# Antibody edits against a Methanococcoides putative zinc ribbon domain-containing protein

Target (residues unprefixed below): MDMKEFEGMVFCQSCGMPLGKDEDFGTNADGIKNDEYCLYCYQTGKFTQPDITLEEMIEQTSKAIDKEGVMSLEEAKELSQQNIPKLKRWK

Starting antibody Fv (heavy chain H:, light chain L:, each numbered sequentially): VH: EVQLVESGGGLVQPGGSLRLSCAASGFTSDYYAMHWVRQAPGKGLEWVASINDYNGRTYYADSVKGRFTISADTSKNTAYLQMNSLRAEDTAVYYCARNNLTGWRRLVTYAEYWGQGTLVTVSS VL: DIQMTQSPSSLSASVGDRVTITCRASQSKFIFVAWYQQKPGKAPKLLIYSSTRLQSGVPSRFSGSRSGTDFTLTISSLQPEDFATYYCQQNKLGDPPLTFGQGTKVEIK

Predicted complex (target, then binder):
Amino acid sequence: MDMKEFEGMVFCQSCGMPLGKDEDFGTNADGIKNDEYCLYCYQTGKFTQPDITLEEMIEQTSKAIDKEGVMSLEEAKELSQQNIPKLKRWK
Amino acid sequence: EVQLVESGGGLVQPGGSLRLSCAASGFTSDYYAMHWVRQAPGKGLEWVASINDYNGRTYYADSVKGRFTISADTSKNTAYLQMNSLRAEDTAVYYCARNNLTGWRRLVTYAEYWGQGTLVTVSS
Amino acid sequence: DIQMTQSPSSLSASVGDRVTITCRASQSKFIFVAWYQQKPGKAPKLLIYSSTRLQSGVPSRFSGSRSGTDFTLTISSLQPEDFATYYCQQNKLGDPPLTFGQGTKVEIK
């Protein structure tokens, strides 16, 4: 799935969550909004889960999408497998 | 209590224009999509137009492209449908609808909340 | 364009019956279906989103399911207030369009 369909939307470069309002974003060490990562992945200048593997991130994100009721767990996993490896954190 | 209220419907001659309004209240989400969906007398639901808050993009059914314009004024929590060059087949009840685009819900689009509708009659 | 076929166009049922309504999509991946109920003179009401998820405040007798390209709304035990017209609506992952089925009128037998 190509992220082009969401043109104009910022995505967390760790988990892929769409970011919009300032409270969706994580924070740098000085407390200022980080422009690349969401609040769940990045706080106070650090990844909240510094040792999580790519495979674990895919699984965790797939469960989060499923919990939100957006799509089935199987579809969420397919989307996450396609997109998360391409994010800055995992390159 | 969330609410959507449409207004601006009425009787208009073919070739005429109307502007519909959809006033939103009680919503707490910062990002949303607004939709117009119409229903001709005795017929099913037909999507007409949408606008996404986060990028201002607009989308139209082929049947209305070039004639209808959807817009939004976030300071008034109101969406609009400007309808020009109206035809008899545009006669319908026009509903506005809305869904939340925050977080993972951004990945899908559906009509979570609906207004009561406003009748547009295009007749000579 | 995504094509959606809703069936049946109408059905007659008694209170207590199990009712199923089907929408068939032209493809199965990343197609999401919502189900709406509409009573005469009233706006549609969301029942099911994302194919299987019950909207808040909707009775648990309503459920949604999918099998391949077939999406189904089920009412496990029909109640008097459930006589209405039901619409499926689909979209592909991403932005509009929203594509509605033709509707199913559920009438009292």

All structures and changes in binding are computational predictions, unconfirmed by measurement.

## CDR-H3 and the surrounding loops

What does H:Gly103→Ile + H:Trp104→Gln + H:Leu107→Tyr do in CDR-H3? It makes a far poorer predicted binder than the starting design, which remains the incumbent. Originally, H:Trp104 packs against the Cys15–Pro18 loop and helical Thr61, Ile65 and Glu68, H:Leu107 meets Val70 and Met71, and H:Gly103 grazes Met17 and Pro18. The variant has no reliable pose, and no single edit can be blamed.

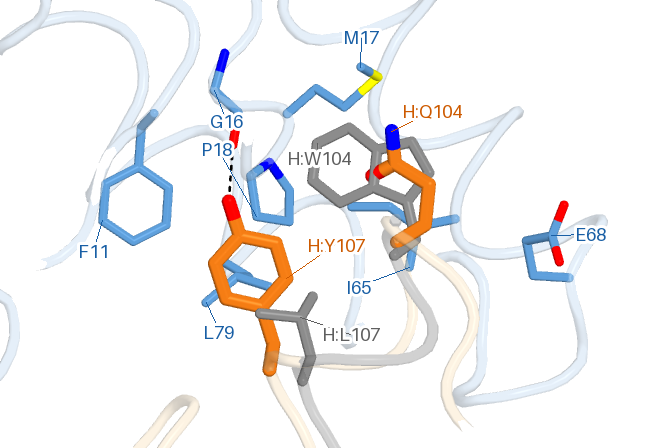
H:Trp104→Gln + H:Leu107→Tyr near Met17, Pro18 and Ile65, with old side chains gray, new ones orange and target residues blue. These views use one predicted model apiece and draw its polar contacts as dashes; some don't hold up in repeat predictions, and the text doesn't count them.

What about H:Trp104→Val alone? This is predicted to be severely damaging. Valine keeps Ile65 and Glu68 but loses Cys15–Pro18 and Thr61, while H:Arg57 loses its salt bridge to Glu7. A small branched side chain apparently cannot span loop and helix as the broad indole does.

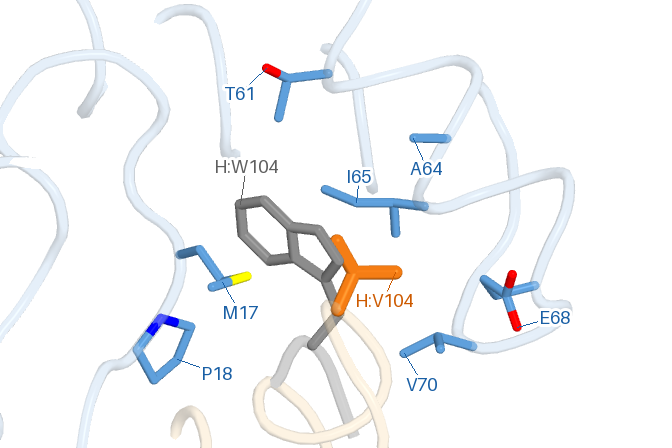
H:Trp104→Val among Met17, Pro18, Ile65 and Glu68.

How does H:Asp30→Tyr + H:Arg105→Tyr + L:Lys29→Asn fare? The variant is a much poorer predicted binder. In the incumbent, H:Asp30 brushes Lys21, H:Arg105 brushes Glu68 and Val70, and L:Lys29 forms a salt bridge with Glu78. Removing these charges may matter, but without a dependable pose the cause stays open.

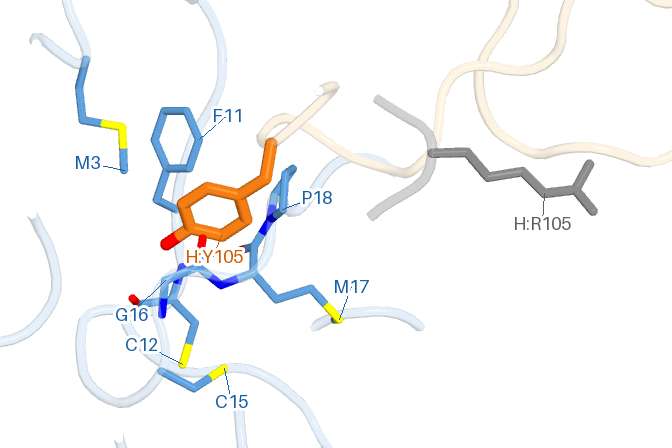
H:Arg105→Tyr, laid onto the earlier design's pose, with target Phe11 and Cys15–Pro18.

## Around Glu68, Val70 and the target's N-terminus

What follows from L:Tyr49→Arg in the framework? It is predicted to be tolerated, and the incumbent stays. Tyrosine only skims Glu68 and Gly69, whereas arginine hydrogen-bonds to the Glu68 backbone. Losses nearby, including the salt bridge from L:Arg53 to Asp66, may offset that gain.

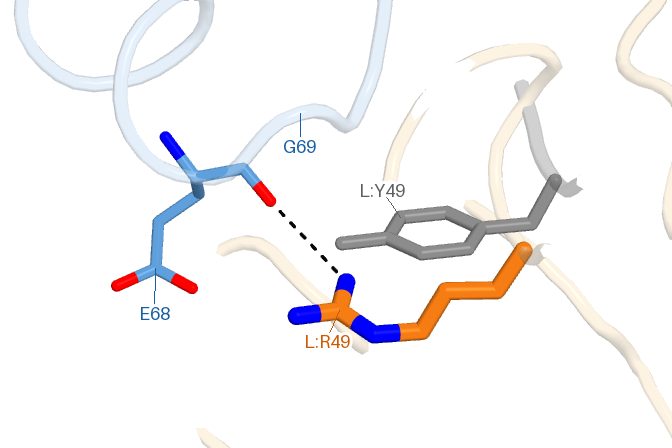
L:Tyr49→Arg beside Glu68 and Gly69.

How does H:Arg105→Phe affect the design? It yields a poorer predicted binder. The ring packs on Gly69 and Val70, more contact than arginine made, but H:Trp104 loses Glu68 and L:Lys29 loses Glu78. Local packing seems to come at the expense of established contacts.

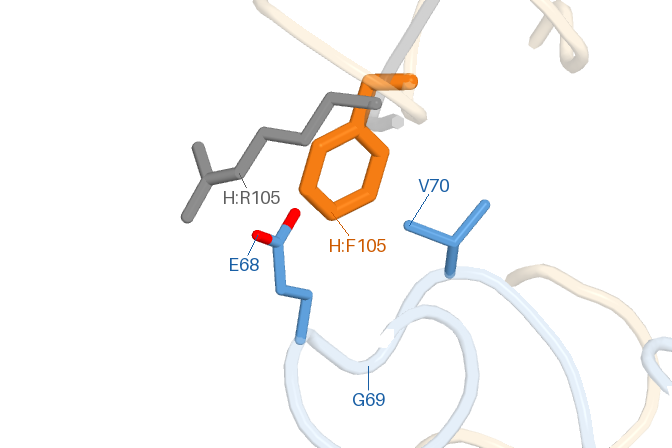
H:Arg105→Phe with Glu68, Gly69 and Val70.

What happens with L:Gly94→Thr in CDR-L3? Predicted binding is essentially unchanged, so the edit is not kept. Glycine hardly reaches Phe6, while threonine rests against Glu5 and Phe6, and H:Arg106 gains a salt bridge to Asp24. There is room here, but the extra contacts bring no evident benefit.

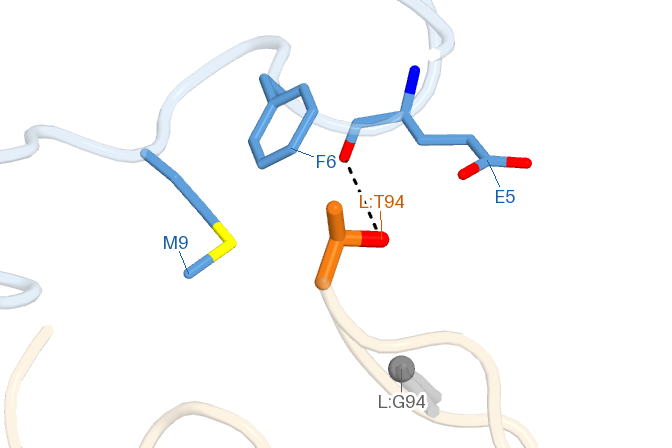
L:Gly94→Thr near Glu5, Phe6 and Met9.

What is the effect of H:Trp104→Leu? The prediction is that it is damaging, though less so than valine. Leucine packs along the helix at Ala64, Ile65 and Glu68, yet it too loses Cys15–Pro18. Both substitutions suggest that hydrophobicity is insufficient without tryptophan's reach.

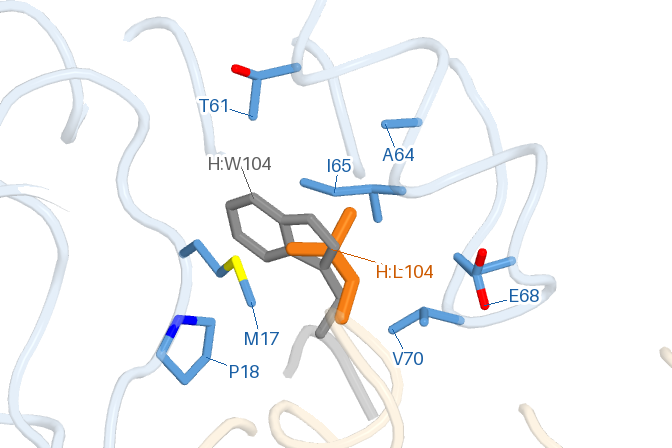
H:Trp104→Leu among Pro18, Ala64, Ile65 and Glu68.

And H:Val108→Gly, further along CDR-H3? This variant is a far poorer predicted binder. Valine packs on Val70, which glycine scarcely touches, and L:Phe30 and L:Phe32 lose Leu79 and Met71, respectively. Removing the side chain probably leaves a gap and loosens the loop.

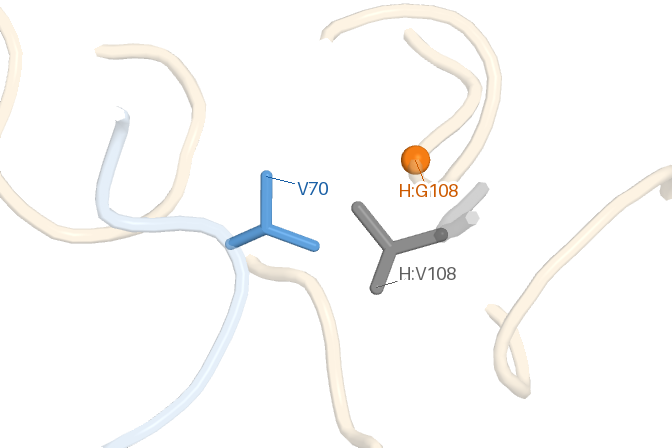
H:Val108→Gly opposite Val70.

## The light-chain loops and the Met71 region

What comes of L:Ile31→Val in CDR-L1? It is predicted to be advantageous, and this variant becomes the incumbent. Neither side chain touches the target steadily, and elsewhere H:Arg57 loses its packing on Glu7. The contacts do not explain the gain.

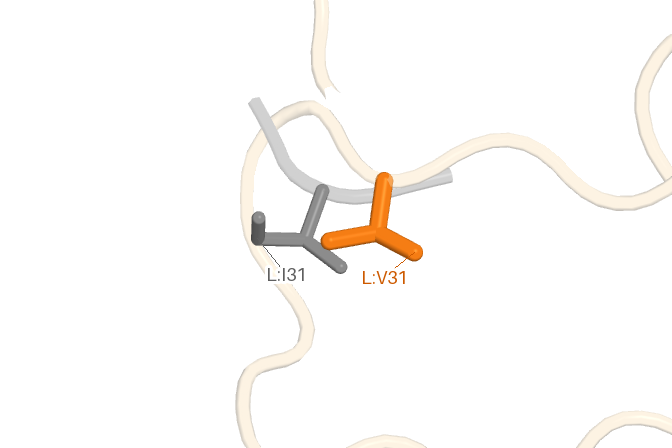
L:Ile31→Val, with no target residue close enough to draw.

How does the neighbouring L:Phe30→Leu compare? It is a poorer predicted binder than the new incumbent. Phenylalanine lies against Met1, Glu75 and Glu78, whereas leucine holds no lasting contact. The larger, flat ring seems necessary to reach this surface.

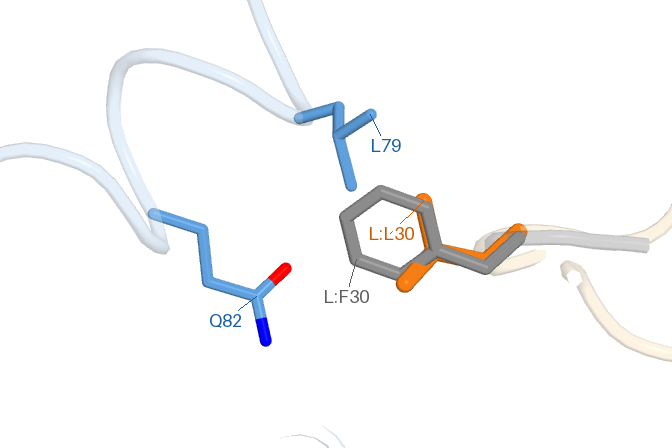
L:Phe30→Leu near Leu79 and Gln82, with the old binder laid onto the new pose.

What does L:Ser50→Arg change in CDR-L2? The edit is predicted to be damaging. Serine packs on Val70, and arginine extends this to Gly69 and Met71, while H:Asn55 loses its hydrogen bond to the Glu7 backbone. A long, charged side chain may be awkward against this largely nonpolar turn.

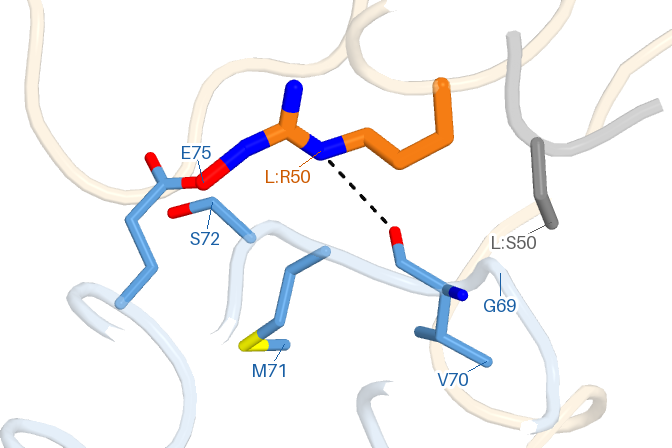
L:Ser50→Arg beside Gly69, Val70 and Met71.

What about H:Leu107→Ile in CDR-H3? It is predicted to be tolerated, without displacing the incumbent. Leucine now packs on Phe6 and Pro18; with isoleucine the pose shifts, and the contacts become Pro18, Val70 and Met71. Either isomer appears to suit these hydrophobic surroundings.

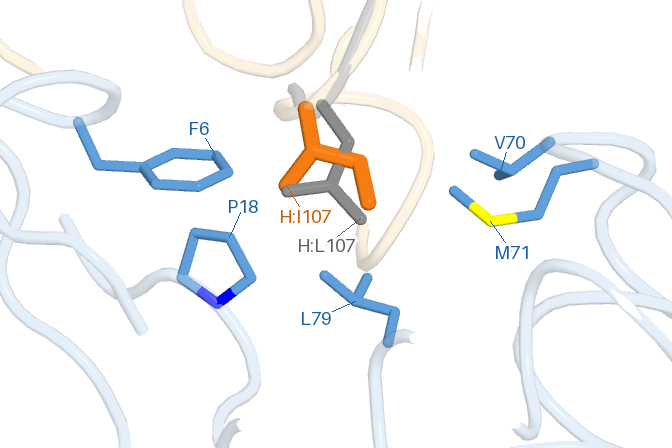
H:Leu107→Ile among Phe6, Pro18, Val70 and Met71.

How does L:Phe30→Tyr turn out? A poorer predicted binder results. Tyrosine keeps Met1 but gives up Glu75 and Glu78. Its hydroxyl may disturb how the ring sits, so an aromatic ring alone does not seem enough.

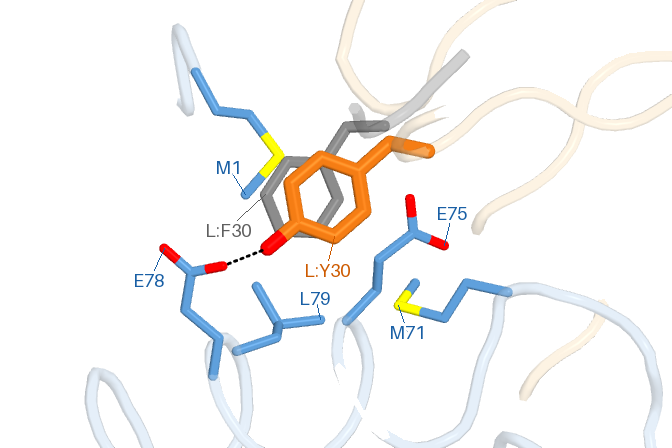
L:Phe30→Tyr near Met1, Glu75, Glu78 and Leu79.

## CDR-H1 and edits across both chains

What is the result of H:Tyr31→Asp in CDR-H1? The variant is a better predicted binder and takes over as the incumbent. Tyrosine packed on Gly20; aspartate packs on Lys21, and H:Tyr54 picks up Gly20. H:Arg57 and L:Arg53 also gain hydrogen bonds to the backbones of Glu7 and Met71, respectively. A short acidic side chain plausibly suits the positive Lys21, despite the like charge of nearby Asp24.

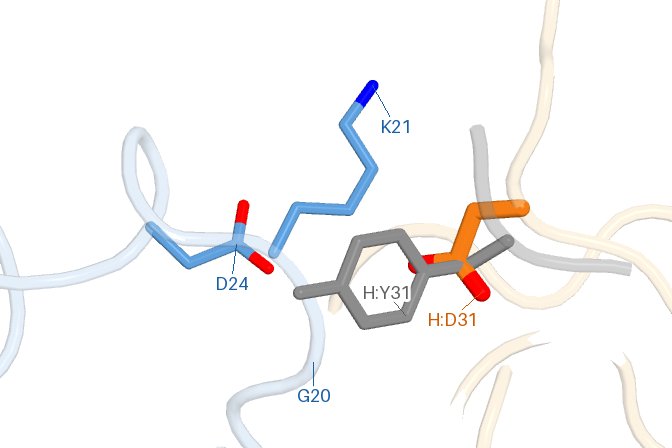
H:Tyr31→Asp near Gly20, Lys21 and Asp24, with the old binder laid onto the new pose.

Where does H:Asp31→Arg + H:Arg57→Lys + L:Phe30→Tyr lead? The combination is predicted to be damaging. H:Arg31 keeps Lys21 and forms salt bridges with Glu23 and Asp24, but H:Arg106 loses its own to Asp24. H:Lys57 lacks arginine's hydrogen bond to the Glu7 backbone. L:Tyr30 retains Leu79, loses Glu78 and hydrogen-bonds to Gln82. That tyrosine was unfavorable alone and may contribute here, but the heavy-chain edits cannot be judged separately.

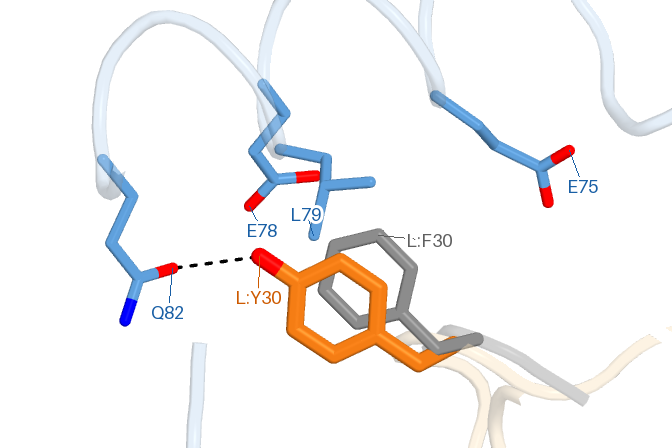
L:Phe30→Tyr with Glu75, Glu78, Leu79 and Gln82.

What does H:Ser29→Phe + H:Val108→Thr + L:Asn91→Tyr do? It is predicted to be advantageous, giving a new incumbent. Threonine, shaped much like valine, preserves the packing on Val70. H:29 and L:91 have no steady target contact before or after, while L:Phe30 and L:Leu93 both gain Met71. The new rings might support the loops from within, but no edit can be credited individually.

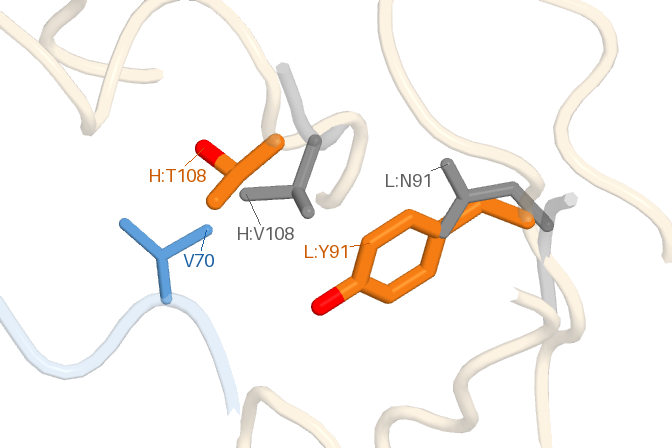
H:Val108→Thr + L:Asn91→Tyr, shown with Val70.

## The whole interface

The best design carries L:Ile31→Val + H:Tyr31→Asp + H:Ser29→Phe + H:Val108→Thr + L:Asn91→Tyr. It is a far better predicted binder than the start, with a confidently modelled interface.

Its sequence: VH: EVQLVESGGGLVQPGGSLRLSCAASGFTFDDYAMHWVRQAPGKGLEWVASINDYNGRTYYADSVKGRFTISADTSKNTAYLQMNSLRAEDTAVYYCARNNLTGWRRLTTYAEYWGQGTLVTVSS VL: DIQMTQSPSSLSASVGDRVTITCRASQSKFVFVAWYQQKPGKAPKLLIYSSTRLQSGVPSRFSGSRSGTDFTLTISSLQPEDFATYYCQQYKLGDPPLTFGQGTKVEIK

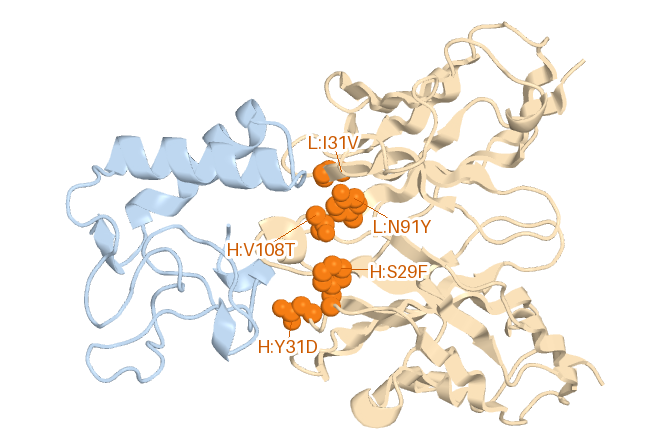
The final complex, with the target pale blue, the binder pale orange and side chains that differ from the start as orange spheres.

The predictions favor tryptophan at H:104, bridging Cys15–Pro18 and the Thr61–Glu68 helix, and phenylalanine at L:30, against Met71, Glu78 and Leu79. They favor a small branched side chain at H:108 over Val70, leucine or isoleucine at H:107 by Pro18, and aspartate at H:31 beside Lys21. Serine at L:50 suits the Gly69–Val70 backbone, and valine is preferred to isoleucine at L:31, away from the target.

In the final model, L:Lys29, L:Arg53 and L:Arg66 pair with Glu78, Asp66 and Glu75, respectively, though none is edited alone.

The predictions disfavor smaller aliphatic residues at H:104, glycine at H:108, leucine or tyrosine at L:30, phenylalanine at H:105 and arginine at L:50. Added contacts do not reliably improve predicted binding, especially when established ones are lost.